Substitutions in a nanobody designed against a DUF2255 family protein

The target is a DUF2255 family protein from unclassified Chloroflexota: MSFPPATLALLDRTAEVDIETRSAKGAAHRVPIWVVVDGEDVFVRTYRGDKSRWYRELRAAPGALVAGSKRIGVRAVPATDRESIRRTSDAYRAKYAKSGSLNSMLRQAVLDTTLRLEPA

The starting nanobody, numbered sequentially along its chain, is: QLQLVESGGGLVQAGGSLRLSCTASGSGYNMGWFRQGPGKEREFVAYIRARTGYTYYADSVKGRFTISRDNAKNTLYLQMNSLKSEDTAVYYCAAVDYRYGGRVVWGKGTRVTVSS

Predicted structure:
């Protein structure tokens, strides 16, 4: 199952996308993240690892991406194979080339936080 | 500043073909076509990635429309075949410039009317 092409184009053209997640007790949490698209696949990463609340919560239960006025249900699948990591790093370099924060997303220590997002 | 100029719109009979062009004042942008029909919101049509050339199409146009680009001329194309009355709209070229914070630049549009 893949995202609609219109959704892929929207995510690609949105610089910061909000991720909405919920704790086990139902408390909502929304923060901006960097979302990248390669082909039909959507990838995310965190430079904070398990200190990132959205990362922990999304690993445990489905969440949503919010881009502009659109809300997109997602679930996370670990994507720690070498090819997914390379695709994600290349996509970050292309999308965020001018950001001073780019290197934080490419460091060896964070590569294993790579997730593929799927429609939920 | 990046500028986008569309051309190629016009009146065409159902079943016919038309090719839209969009000339950009620069290169290196992910680009696409959007359209707005009478009384409707602007909707996605097609999109092409600058680096890889990967393309995306709305379901309503897949198999009938082809997005392409000529990098030497900084020109984006939309080949529209098997046109239907529901394709009647103003078509807009769009470009995404990540070098300037991911801003979307829009052209002024070109009108396509498909008659029965």
């Amino acid at each position: 199952m893949s995202f609609p092409p219109a959704t892929l184009a929207l995510l690609d053209r949105t610089a910061e996308v909000d991720i909405e997640t919920r704790s086990a007790k139902g408390a909502a949490h929304r923060v901006p993240i960097w979302v990248v698209v390669d082909g039909e696949d959507v990838f995310v990463r965190t430079y904070r690892g398990d200190k990132s609340r959205w990362y922990r919560e999304l690993r445990a239960a489905p969440g949503a991406l919010v881009a502009g006025s659109k809300r997109i249900g997602v679930r996370a699948v670990p994507a720690t194979d070498r090819e997914s990591i390379r695709r994600t790093s290349d996509a970050y370099r292309a999308k965020y080339a001018k950001s001073g924060s780019l290197n934080s997303m490419l460091r060896q220590a964070v590569l294993d936080t790579t997730l593929r997002l799927e429609p939920a | 500043q990046l500028q986008l100029v569309e051309s190629g719109g016009g009146l065409v009979q159902a079943g016919g073909s038309l090719r839209l062009s969009c000339t950009a004042s620069g290169s290196g942008y992910n680009m696409g076509w959007f359209r707005q029909g009478p009384g409707k919101e602007r909707e996605f049509v097609a999109y092409i990635r600058a680096r890889t050339g990967y393309t995306y199409y709305a379901d309503s146009v897949k198999g009938r429309f082809t997005i392409s680009r000529d990098n030497a001329k900084n020109t984006l194309y939309l080949q529209m075949n098997s046109l239907k009355s529901e394709d009647t709209a103003v078509y807009y070229c769009a470009a995404v410039d990540y070098r300037y914070g991911g801003r979307v630049v829009w052209g002024k549009g070109t009108r396509v009317t498909v008659s029965s």

All structures, and all judgments that binding rises, falls or holds steady, are computed rather than measured.

Round 1 makes the substitution p.Tyr56Phe, which greatly underperforms the starting nanobody in silico. Binder Tyr56 rests against target Leu8 and hydrogen-bonds to the backbone of target Gly39. Phenylalanine lacks the hydroxyl for that bond, which may be why the variant cannot be placed reliably. The start remains the parent sequence, which is replaced only when a variant surpasses it.

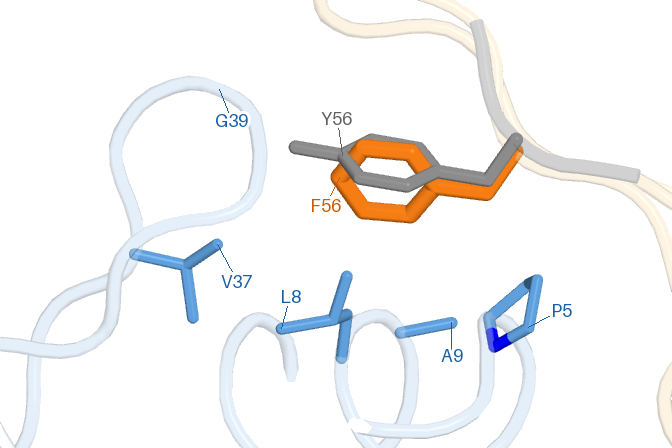
The p.Tyr56Phe site, with the old side chain gray, the new one orange, and target Pro5, Leu8, Ala9, Val37 and Gly39 blue. In every panel, a dashed line is a polar contact in that particular model; only those that persist from model to model count as bonds in the text.

In round 2, p.Gly102Phe is favored by the calculation. Glycine only grazes target Arg13, whereas the phenyl ring lies against target Ala15 and Lys95. A methyl group and the hydrocarbon stem of a lysine both suit an aromatic neighbor, so the gain probably comes from burying nonpolar surface. Phe102 joins the parent sequence.

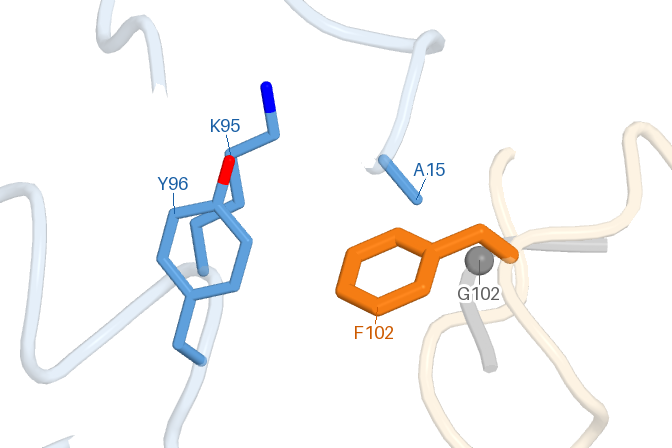
The p.Gly102Phe site with target Ala15, Lys95 and Tyr96.

Round 3 tests p.Val104Ile, which is far inferior by the score. Valine sits against target Arg13, but the larger isoleucine hardly meets it, while binder Arg49 gains packing against target Asp12. The extra carbon may fit poorly, although these small changes do not explain so large a penalty.

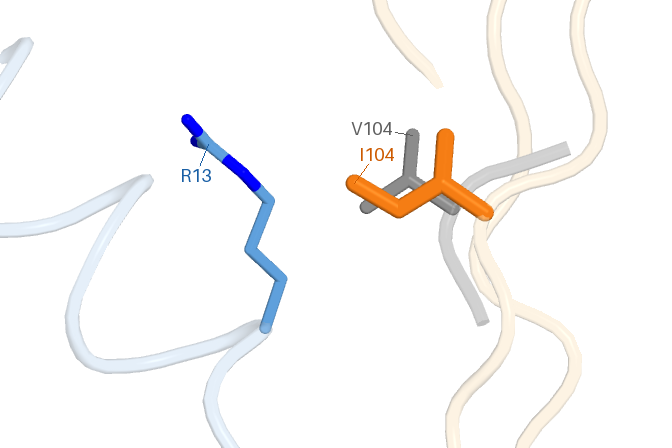
The p.Val104Ile site with target Arg13.

Round 4 combines p.Asn30Lys/p.Tyr54His, and the calculation strongly disfavors the pair. In the parent sequence, Asn30 hydrogen-bonds to target Asp12, and Tyr54 lies over target Gly39 and Glu40, hydrogen-bonding to the latter. The variant has no dependable docked structure. Lysine may be too long to replace asparagine, or histidine too short to replace tyrosine, but the effects cannot be separated.

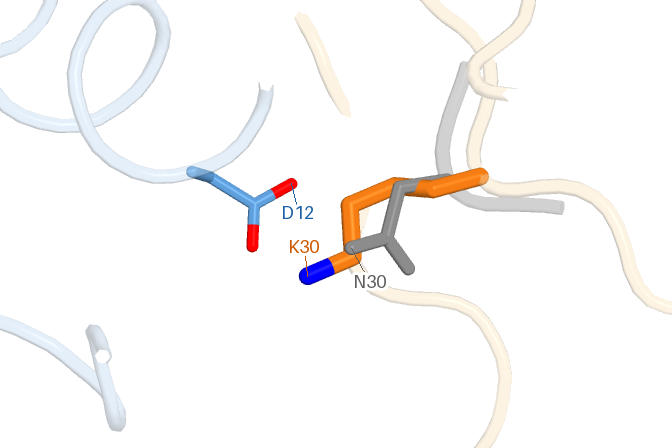
The p.Asn30Lys site with target Asp12, the variant overlaid on the earlier design's pose.

With p.Tyr54Arg, round 5 underperforms in silico. Arginine keeps the contact with target Gly39 and forms a salt bridge with Glu40, but the ring's packing on that glutamate disappears, as does the contact between binder Arg99 and target Lys98. An exposed charge pair competes with water and may not repay the lost packing.

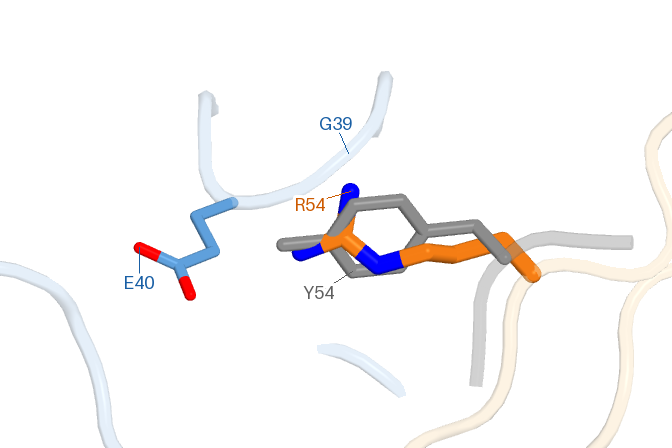
The p.Tyr54Arg site with target Gly39 and Glu40.

Round 6 introduces p.Tyr98Arg/p.Arg99Asp, and the result is superior by the score. Binder Arg98 leans on target Lys95, as the tyrosine did, and adds a hydrogen bond to the backbone of target Ala94. Binder Asp99 gives up most of the contact that arginine made with target Lys98. The new bond is a plausible source of the gain, though this round alone cannot apportion credit. Both substitutions are carried forward.

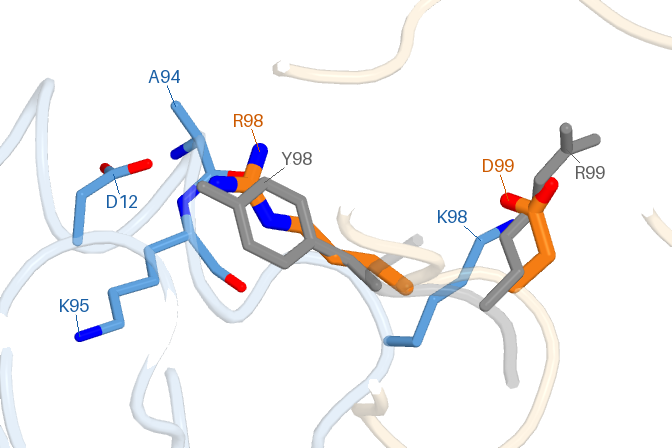
The p.Tyr98Arg/p.Arg99Asp sites with target Asp12, Ala94, Lys95 and Lys98.

In round 7, p.Tyr47Lys is heavily disfavored by the calculation. Binder Tyr47 covers Ala9 and Asp12 on a target helix and hydrogen-bonds to the aspartate. Lysine could in principle pair with that acid, yet no trustworthy binding mode emerges. A flexible charged chain seems a poor replacement for a broad ring that holds its hydroxyl in place.

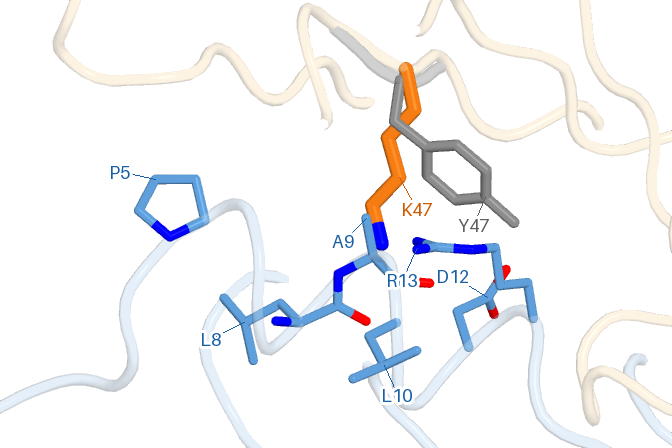
The p.Tyr47Lys variant overlaid on the earlier design's pose, with target Pro5, Leu8, Ala9, Leu10, Asp12 and Arg13.

Round 8 applies p.Arg98Tyr, which underperforms by a wide margin in silico. Tyrosine contacts target Ala94 and Lys95 and hydrogen-bonds to both the side chain and backbone of target Asp12, while binder Asp99 settles against target Lys98. Arginine's bond to the Ala94 backbone is lost, but the contacts alone hardly explain the drop. Because Asp99 is held constant, the comparison does show that the calculation prefers Arg98 in this background.

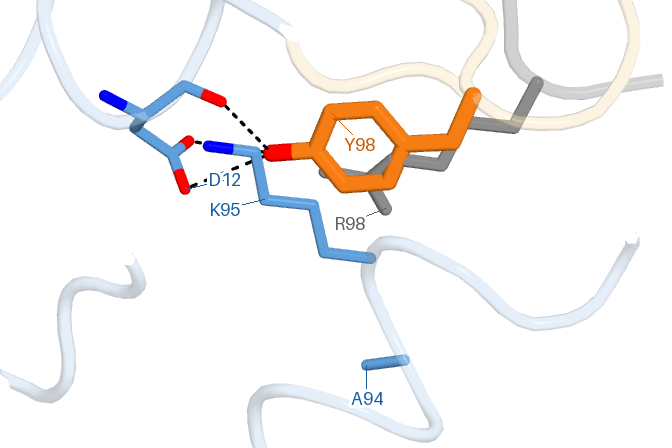
The p.Arg98Tyr site with target Asp12, Ala94 and Lys95.

Round 9 tests p.Val104Glu, which outperforms the parent sequence in silico. Glutamate only brushes target Arg13, where valine was closely packed. Meanwhile binder Tyr47 gains contact with Arg13, binder Asp99 meets target Lys98, and binder Phe102 trades target Arg13 and Thr14 for Tyr96. Isoleucine also loosened the contact at this position and fared badly, so the benefit may come from attraction between opposite charges at a distance, or from the neighboring adjustments. Glu104 is retained.

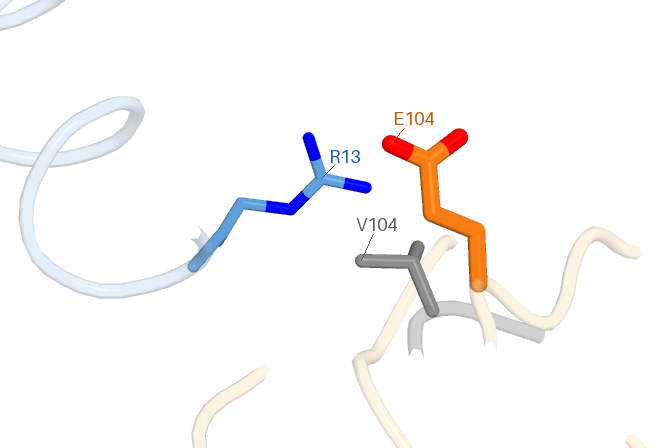
The p.Val104Glu site with target Arg13.

The pair in round 10, p.Phe102Val/p.Glu104Gln, is markedly inferior by the score. Valine removes the ring that lay against target Ala15, Lys95 and Tyr96, glutamine removes the negative charge near target Arg13, and the nanobody's placement becomes uncertain. Either loss could be responsible.

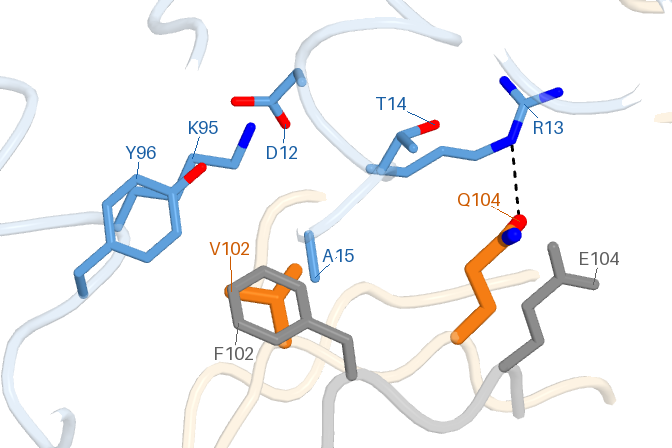
The p.Phe102Val/p.Glu104Gln sites with target Asp12, Arg13, Thr14, Ala15, Lys95 and Tyr96.

Round 11 makes p.Tyr47Asn, and the calculation strongly disfavors it. Tyrosine spans target Ala9, Asp12 and Arg13, whereas asparagine hydrogen-bonds to target Asp18 in a displaced complex. Binder Asn30 loses its hydrogen bond to target Asp12, binder Arg98 its salt bridge to the same residue, and binder Tyr56 its packing on target Gly39. The ring at position 47 thus appears to keep other contacts in register.

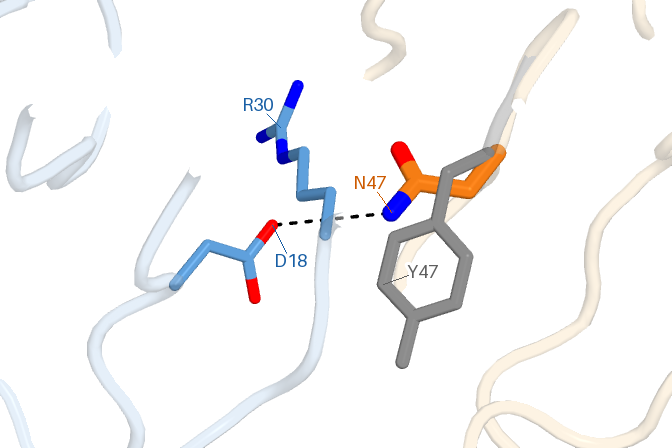
The p.Tyr47Asn site with target Asp18 and Arg30, the earlier binder overlaid on the variant's pose.

In round 12, p.Tyr47Ala/p.Arg51Asp severely underperforms in silico. Alanine keeps none of the tyrosine's hold on the target helix, and the nanobody adopts another orientation. Binder position 51 makes no persistent contact as either arginine or aspartate. Earlier rounds make the missing ring the likelier cause, but the charge reversal may contribute.

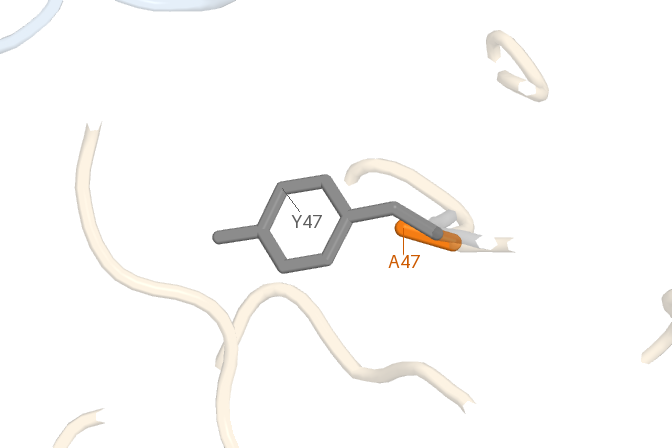
The p.Tyr47Ala site, with the earlier binder overlaid on the variant's pose and no target residue near enough to draw.

Round 13 combines p.Arg51Trp/p.Arg98Asp, which proves far inferior by the score. In the current parent sequence, Arg98 forms a salt bridge with target Asp12, hydrogen-bonds to its backbone and rests on target Lys95, while binder Arg51 has no lasting partner. The variant yields no convincing complex. Aspartate at position 98 would be expected to repel target Asp12, although an effect of the bulky tryptophan cannot be excluded.

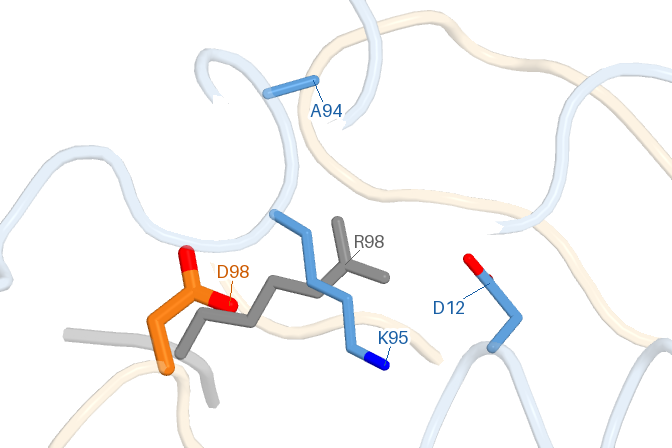
The p.Arg98Asp site with target Asp12, Ala94 and Lys95.

With p.Tyr54Phe, round 14 is about level with the parent sequence, which keeps Tyr54. Phenylalanine preserves the packing on target Gly39 and Glu40 without the hydrogen bond to the glutamate. Taken with the arginine variant, this suggests that the ring matters more here than a polar partner for the acid.

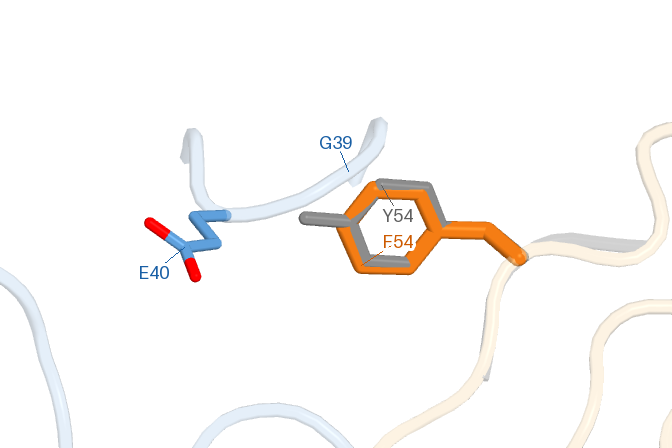
The p.Tyr54Phe site with target Gly39 and Glu40.

Round 15 introduces p.Asp99Ala, to which the calculation is essentially indifferent. Aspartate lies against target Lys98 and alanine scarcely reaches it, so neither that contact nor the negative charge seems to contribute much. Asp99 stays.

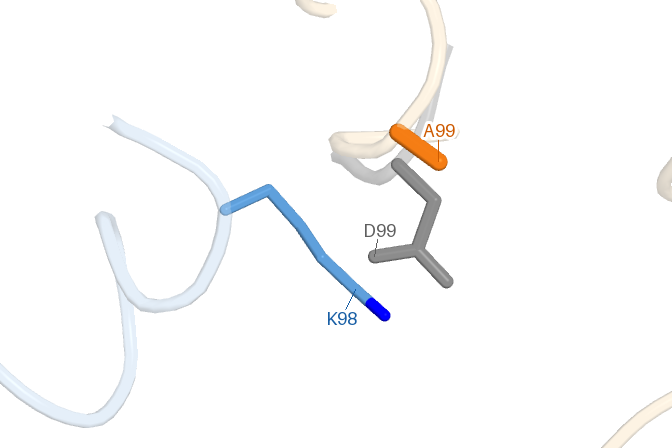
The p.Asp99Ala site with target Lys98.

In round 16, p.Asp99Gly performs much like the parent sequence in silico and is not adopted. Contact with target Lys98 again fades, while binder Phe102 picks up target Thr14. Position 99 appears to tolerate losing its side chain altogether.

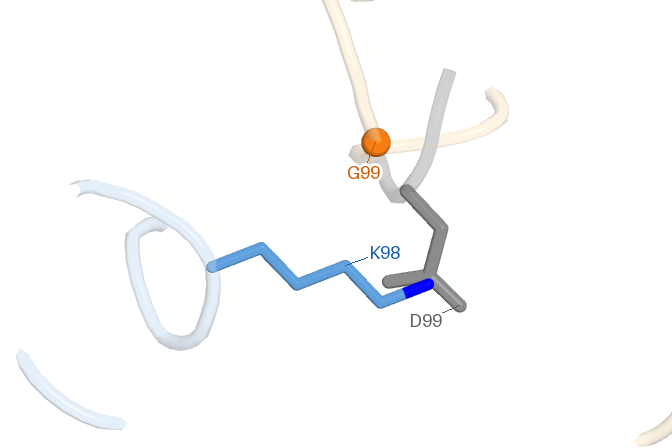
The p.Asp99Gly site with target Lys98.

Round 17 tests p.Tyr56Gly/p.Phe102Trp, which is sharply disfavored by the calculation. Glycine gives up the tyrosine's contacts with target Leu8 and Gly39 and merely skims Pro5. Tryptophan keeps the phenylalanine's partners and adds target Thr14. The nanobody moves, however: its Arg49 loses a salt bridge to target Asp12 and a hydrogen bond to the backbone of target Val37, and its Asp99 leaves target Lys98. Removal of Tyr56 is the more plausible cause, but tryptophan is untested alone.

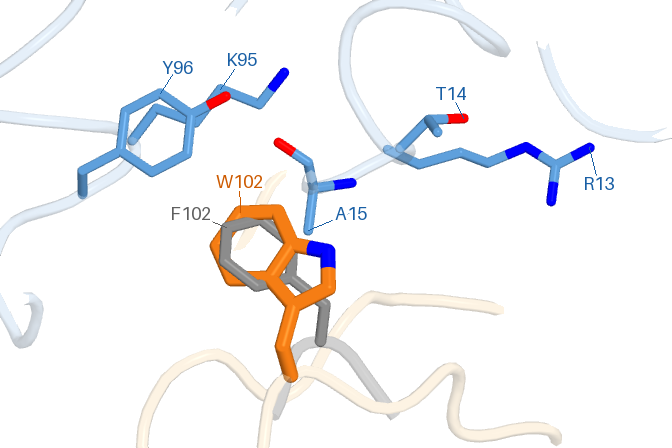
The p.Phe102Trp site with target Arg13, Thr14, Ala15, Lys95 and Tyr96.

Round 18 applies p.Tyr56Phe to the current parent sequence, and the variant is inferior by the score. The ring still meets target Leu8 and now Pro5, but both the packing and the backbone hydrogen bond at target Gly39 are gone. This again points to the hydroxyl. The penalty is milder than in round 1, perhaps because the rest of the interface now holds the nanobody in place.

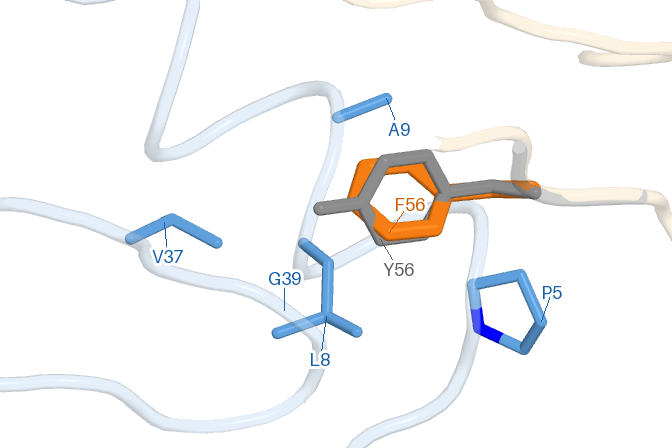
The p.Tyr56Phe site with target Pro5, Leu8, Ala9, Val37 and Gly39.

The best design of the series is the one from round 9, carrying p.Tyr98Arg/p.Arg99Asp/p.Gly102Phe/p.Val104Glu. It far outperforms the start in silico, and its interface is predicted with confidence.

Its sequence is: QLQLVESGGGLVQAGGSLRLSCTASGSGYNMGWFRQGPGKEREFVAYIRARTGYTYYADSVKGRFTISRDNAKNTLYLQMNSLKSEDTAVYYCAAVDRDYGFREVWGKGTRVTVSS

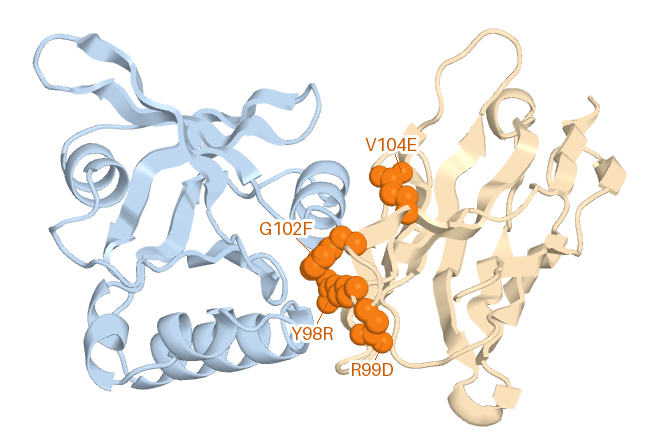
The whole final complex, with the target pale blue, the binder pale orange, and the side chains that differ from the start as orange spheres.

The predictions favor a binder that surrounds target Asp12 with hydrogen-bond donors and positive charge, supplied here by Asn30, Tyr47, Arg49 and Arg98. The helix bearing that aspartate is covered by binder Phe44 at target Pro5, Ala6 and Ala9, and by binder Phe34 and Val96 at target Arg13. The roles of Phe34, Phe44, Arg49 and Val96 rest on modelled contacts alone, since none is varied.

Among the tested binder positions, the calculation prefers tyrosine at 47 against the helix and tyrosine at 56, where the hydroxyl reaches the target backbone. It also favors tyrosine or phenylalanine at 54, arginine at 98, phenylalanine at 102 against target Ala15, Lys95 and Tyr96, and glutamate at 104 near target Arg13. Position 99 accepts aspartate, alanine or glycine about equally. The changes predicted to weaken binding, and so to be avoided, are removing the ring at 47 or the hydroxyl at 56, exchanging the ring at 54 for arginine, and placing tyrosine at 98 or isoleucine at 104.